# An antibody Fv against a DUF1330 domain-containing protein

The starting design was an antibody Fv seated on a mostly helical surface of a DUF1330 domain-containing protein from Pseudomonadota. Every structure and change in binding described here was computed, not measured.

Target: MEKQTFMVVEATPNPENMEDLKTYGSQSYAILEKHGGVRVANYNVESVLGSGLDSGEKPALIGVFSFPSPEAIQNLLFNDPDYQKLVPFRDKGFKSIRFFVCSE

Starting design: VH: EVQLQQSGPVLVKPGASVKISCKASGYNITSYPMHWVRQSNGKSLEWIGRIIAGLGLISYKHNFKDKASLTVDKSSSTAYMELHSLTSEDSAVYYCARGVLGYWGQGTTLTVSS VL: QAVVTQESALTTSPGETVTLTCRSSTGAVTKKYYPNWVQEKPDHLFTGLIAGTSYRIPGVPARFSGSLIGDKAALTITGAQTEDEAIYFCALQGANYVVFGGGTKLTVL

Numbering is sequential along each chain. Antibody residues are marked VH or VL, and unmarked residues belong to the target.

VH Pro33, VH Ile52 and VH Leu55 gathered around the target's Phe78. Beside it, Asn79 formed hydrogen bonds with VL Gln93 and the backbone of VL Gly94 and VL Ala95. Further hydrogen bonds joined VH Ser31 to Asp91, VH Arg50 to Gln74, and VL Tyr34 to His35. Each design was compared with its parent sequence, the best found up to that point.

## 1. VH Ile52→Val and VL Tyr34→Phe

VH Ile52, in CDR-H2, rested against Phe78. VL Tyr34, in CDR-L1, bonded to His35 and touched Asn75, Asn79, Asp80 and Pro81. Together the mutations seemed to enhance predicted affinity, and this design became the parent sequence.

Valine still reached Phe78, while phenylalanine kept the tyrosine's neighbours without its hydrogen bond. The contacts did not reveal which mutation helped.

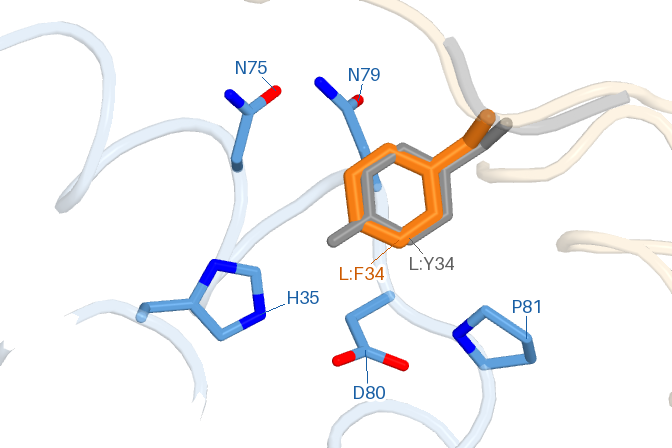
VL Tyr34→Phe is shown with the old side chain gray, the new one orange, and target His35, Asn75, Asn79, Asp80 and Pro81 blue. The close-ups each come from a single predicted structure, whose polar contacts are dashed; the discussion ignores those that don't recur across predictions.

## 2. VH Ser31→Tyr

Consider VH Ser31, the small CDR-H1 residue hydrogen-bonded to Asp91. Tyrosine here hurt predicted binding severely and was discarded.

The ring lay against Val87 and Asp91 without replacing the bond, and VL Gln93 also lost its bond to Asn79. The added bulk may have shifted the antibody's seating.

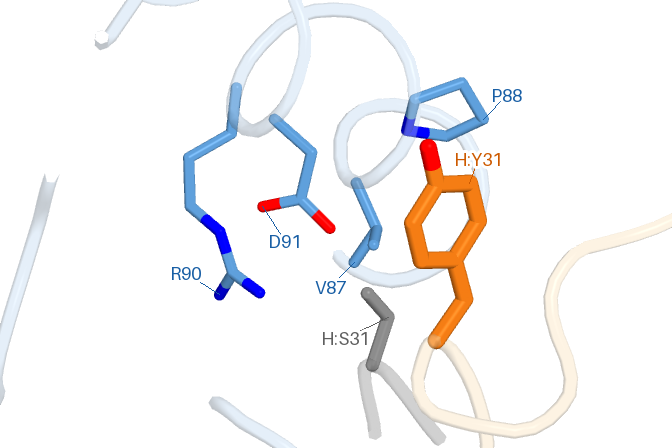
VH Ser31→Tyr is shown beside target Val87, Pro88, Arg90 and Asp91.

## 3. VH Val52→Ile and VH Val100→Ile

VH Val52 touched Phe78, and VH Val100, in CDR-H3, touched Asn79. Enlarging both was probably neutral for computed binding, so the parent sequence stood.

VH Ile52 remained against Phe78, while VH Ile100 extended its reach to Pro81 and Gln84. Either neither mutation mattered much, or their effects cancelled.

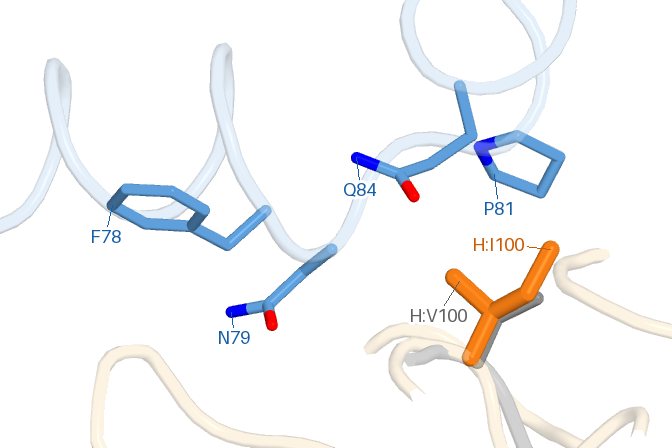
VH Val100→Ile is shown beside target Phe78, Asn79, Pro81 and Gln84.

## 4. VH Val100→Ile

VH Val100, lying against Asn79, was next mutated alone. Modelled in complex with the target, the variant was seemingly a stronger binder and became the parent sequence.

Isoleucine again met Asn79, Pro81 and Gln84, its extra carbon plausibly filling space along the helical surface. By comparison, VH Val52→Ile had probably offset this benefit in design 3.

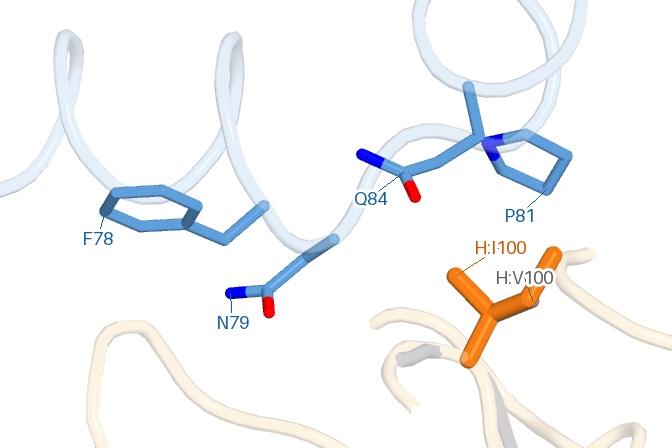
VH Val100→Ile is shown with target Phe78, Asn79, Pro81 and Gln84.

## 5. VH Val52→Asn, VL Phe34→Tyr and VL Tyr55→Glu

VH Val52 contacted Phe78, VL Phe34 covered the patch around His35 and Asn79, and VL Tyr55, in CDR-L2, leaned on Pro81 and Lys85. The mutations seemed to diminish predicted affinity greatly, and none was kept.

VL Tyr34 regained the His35 bond. VL Glu55 formed a salt bridge with Lys85 but approached the like-charged Asp82, and VL Gln93 lost its packing against Asn79. Charge repulsion and a polar asparagine against Phe78 were both possible costs.

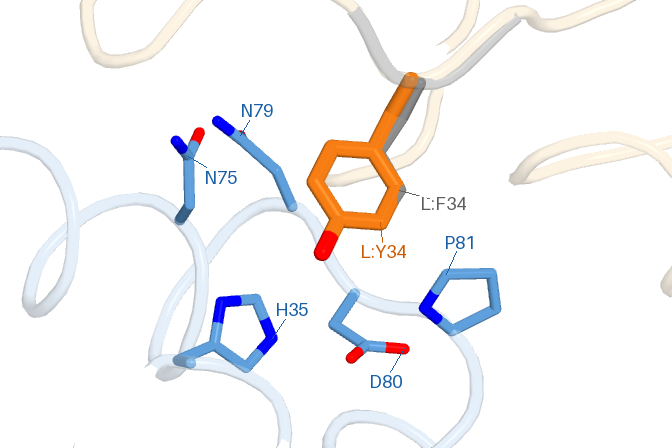
VL Phe34→Tyr is shown beside target His35, Asn75, Asn79, Asp80 and Pro81.

## 6. VL Phe34→Val and VL Gly94→Asn

Both positions adjoined Asn79, VL Phe34 through its ring and VL Gly94 through a CDR-L3 backbone hydrogen bond. Mutating them hurt predicted binding badly, and the parent sequence was retained.

The variant could not be placed reliably on the target, leaving its contacts unknown. Valine may have been too short, or the loop may have needed glycine's backbone freedom.

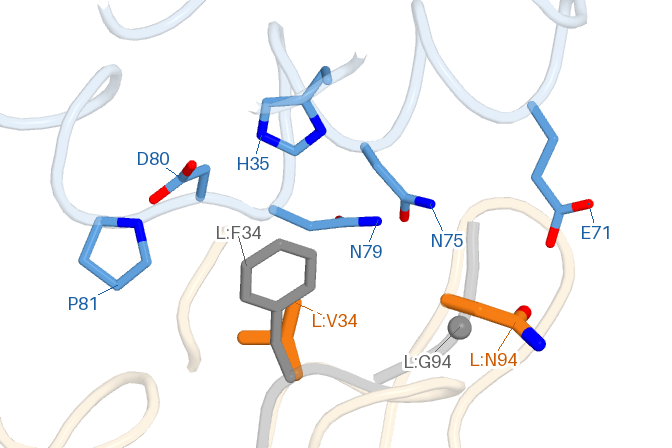
VL Phe34→Val and VL Gly94→Asn are laid onto the parent's pose near target His35, Glu71, Asn75 and Asn79.

## 7. VL Phe34→Tyr

VL Phe34 touched His35, Asn75, Asn79, Asp80 and Pro81. Restoring the hydroxyl alone was predicted to be roughly neutral, so phenylalanine stayed.

The His35 hydrogen bond returned, perhaps only repaying the cost of taking the hydroxyl out of water. This pointed to VH Val52 as the likelier source of the gain in design 1, and to the other mutations as the trouble in design 5.

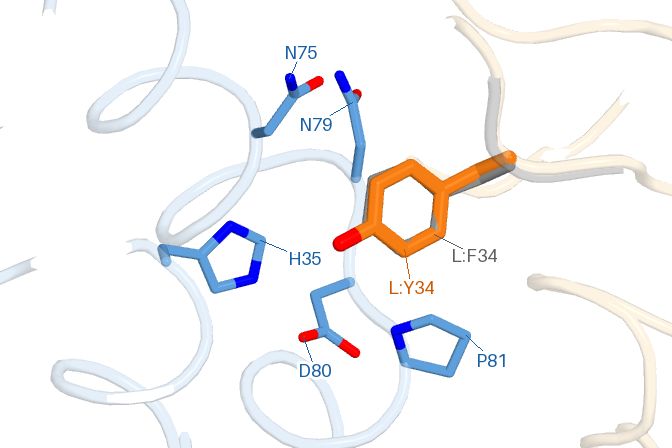
VL Phe34→Tyr is shown with target His35, Asn75, Asn79, Asp80 and Pro81.

## 8. VH Leu55→Phe, VL Val29→Ile and VL Pro35→Ala

In this parent sequence, VH Leu55 of CDR-H2 made no consistent target contact, nor did VL Val29 or VL Pro35 of CDR-L1. The modelled variant appeared to bind more strongly, and all three mutations were carried forward.

VH Phe55 met both Phe78 and the strand residue Phe99. VH Leu57 also came against Phe78, although VH Ile100 lost touch with Gln84. The aromatic cluster was a plausible explanation, but the VL mutations, still without steady contacts, could have helped by shaping their loop.

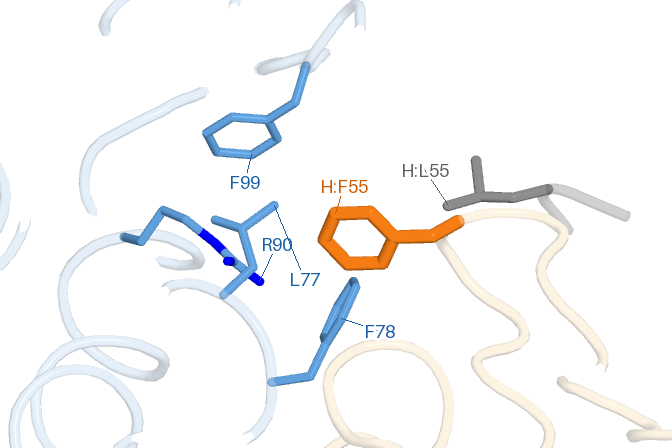
VH Leu55→Phe is shown beside target Leu77, Phe78, Arg90 and Phe99.

## 9. VL Phe34→Leu

VL Phe34 now touched His35, Asn75, Asn79 and Asp80. Leucine seemed to leave predicted affinity intact, and the parent sequence was unchanged.

Only the Asn79 contact survived, suggesting that the ring's wider coverage added little.

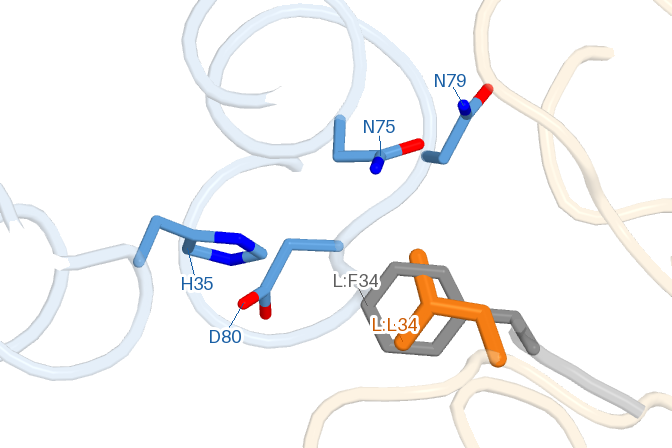
VL Phe34→Leu is shown beside target His35, Asn75, Asn79 and Asp80.

## 10. VH Ser31→Glu

This design returned to VH Ser31 and its hydrogen bond with Asp91. Glutamate hurt predicted binding and was not kept.

It formed a salt bridge with Arg90, and VH Ile100 regained Gln84. However, the Asp91 bond gave way to a close approach of negative charges, which probably outweighed those gains.

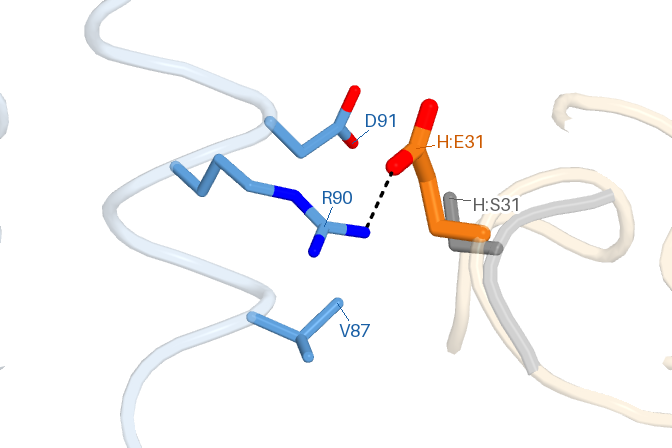
VH Ser31→Glu is shown beside target Val87, Arg90 and Asp91.

## 11. VH Val52→Ile and VH Phe55→Leu

Both residues lay against Phe78, and VH Phe55 also reached Phe99. Reverting them gave what was computed to be a poorer binder, so the parent sequence stood.

Both replacements touched Phe78 and VH Ile100 recovered Gln84, but the Phe99 contact disappeared and VH Leu57 left Phe78. A less complete hydrophobic cluster was the likely cost, though neither mutation was isolated.

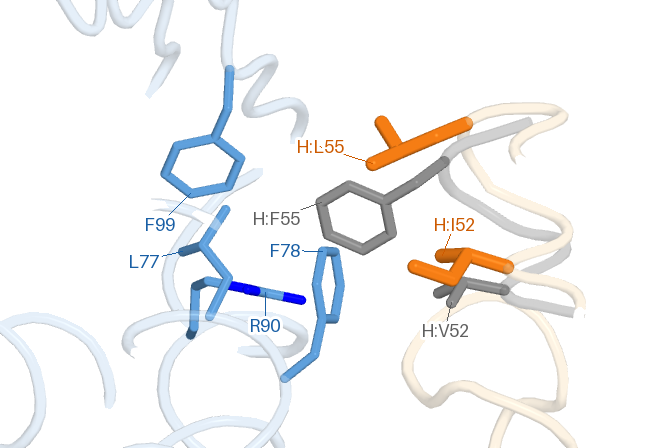
VH Phe55→Leu and VH Val52→Ile are shown beside target Leu77, Phe78, Arg90 and Phe99.

## 12. VH Asn28→Asp, VH Val52→Ala and VL Gly52→Tyr

VH Asn28 of CDR-H1 grazed Asp91, VH Val52 rested on Phe78, and VL Gly52 of CDR-L2 just brushed Pro81. Modelled with the target, the variant was seemingly a far weaker binder and was discarded.

No dependable binding orientation emerged. An acid near Asp91, reduced packing on Phe78 and a bulky ring crowding Pro81 were all possible causes.

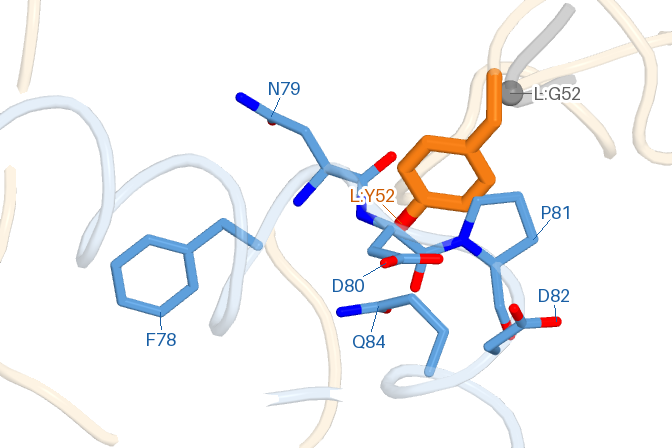
VL Gly52→Tyr is laid onto the parent's pose near target Asn79, Asp80, Pro81, Asp82 and Gln84.

## 13. VH Ser31→Thr, VH Tyr32→Lys and VH Phe55→Pro

VH Ser31 bonded to Asp91, its neighbour VH Tyr32 lay over Gln84 and Val87, and VH Phe55 spanned Phe78 and Phe99. The mutations seemed to diminish predicted affinity sharply, and none was retained.

Threonine only skimmed Phe78 and Asp91, and proline scarcely reached Phe78. Lysine hydrogen-bonded to Gln84, and the VL Ala95 backbone gained a bond to Asn75. These additions apparently could not replace the lost aromatic packing and Asp91 bond.

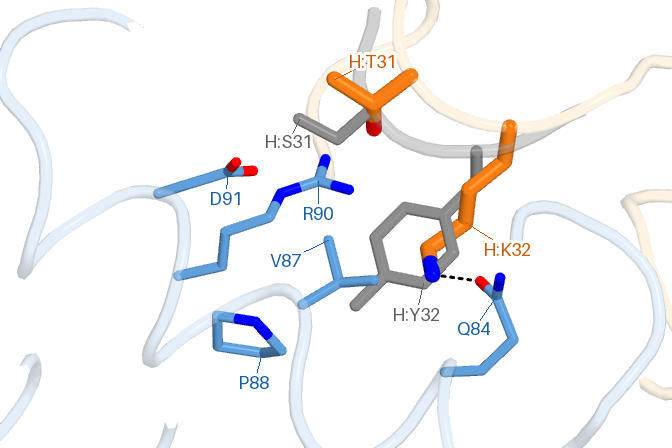
VH Tyr32→Lys and VH Ser31→Thr are shown beside target Gln84, Val87, Pro88, Arg90 and Asp91.

## 14. VH Tyr32→Glu and VH Phe55→Leu

Consider the same rings, VH Tyr32 on Gln84 and Val87, and VH Phe55 on Phe78 and Phe99. These replacements hurt predicted binding greatly, leaving the parent sequence in place.

Glutamate made only glancing contact with Gln84. Leucine kept Phe78 but missed Phe99, and VH Leu57 again left Phe78. Loss of packing at both sites probably contributed.

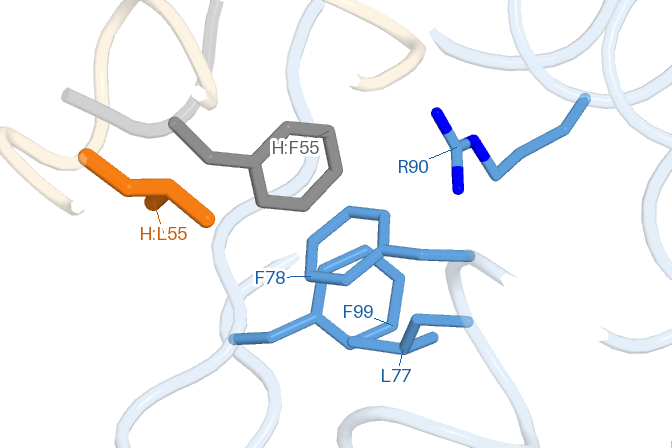
VH Phe55→Leu is shown beside target Leu77, Phe78, Arg90 and Phe99.

## 15. VH Phe55→Leu, VL Ile29→Val and VL Asn96→Ser

VH Phe55 contacted Phe78 and Phe99, VL Ile29 had no lasting target contact, and VL Asn96 of CDR-L3 grazed Gln74. The combination was predicted to be a worse binder and was set aside.

Leucine hardly reached Phe78 and missed Phe99, while contacts at the VL positions were unchanged. Loss of the ring was the likeliest cause, although it was never tested alone.

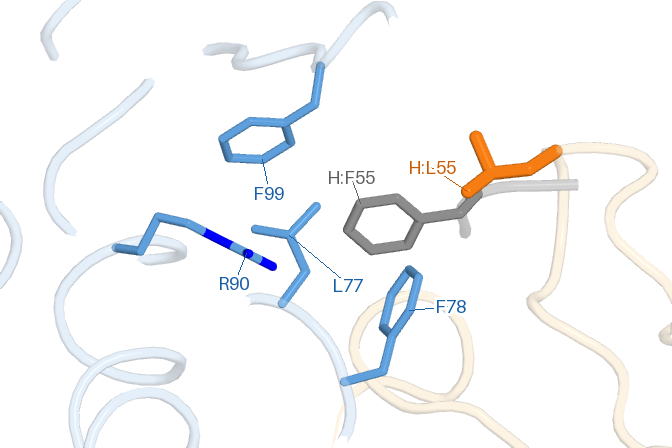
VH Phe55→Leu is shown with target Leu77, Phe78, Arg90 and Phe99.

## What this target wants from a binder

Design 8 was the best overall, with a confidently modelled interface and far better predicted binding than the start. It carried VH Ile52→Val, VH Leu55→Phe, VH Val100→Ile, VL Val29→Ile, VL Tyr34→Phe and VL Pro35→Ala.

Final design: VH: EVQLQQSGPVLVKPGASVKISCKASGYNITSYPMHWVRQSNGKSLEWIGRIVAGFGLISYKHNFKDKASLTVDKSSSTAYMELHSLTSEDSAVYYCARGILGYWGQGTTLTVSS VL: QAVVTQESALTTSPGETVTLTCRSSTGAITKKYFANWVQEKPDHLFTGLIAGTSYRIPGVPARFSGSLIGDKAALTITGAQTEDEAIYFCALQGANYVVFGGGTKLTVL

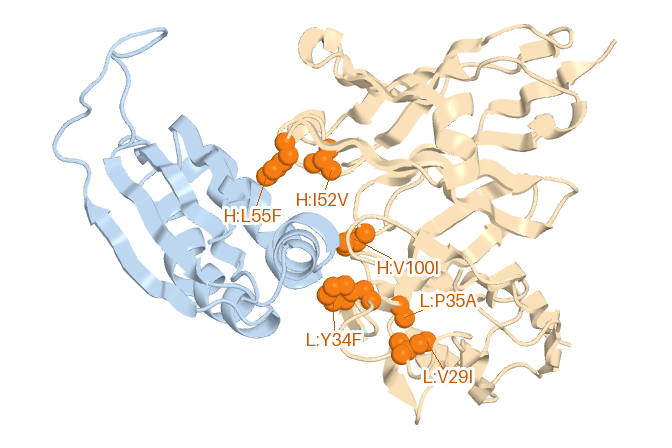
The final complex is shown with the target pale blue, the antibody pale orange, and side chains that differ from the start as orange spheres.

The predictions favored a hydrophobic enclosure for Phe78, with compact VH Val52 and aromatic VH Phe55, which also reached Phe99. At Asn79, they favored designs that kept the CDR-L3 hydrogen bonds and placed isoleucine at VH position 100. Small, hydrogen-bonding VH Ser31 suited Asp91, while VL position 34 accepted phenylalanine, tyrosine or leucine.

The predictions disfavored a large ring or an acid at VH position 31. Less directly, since the mutations came in groups, they argued against charged replacements for VH Tyr32 or VL Tyr55, and against enlarging VL Gly52 or VL Gly94. Neither design that gained a salt bridge improved predicted binding, and in both the new glutamate also lay beside a target aspartate.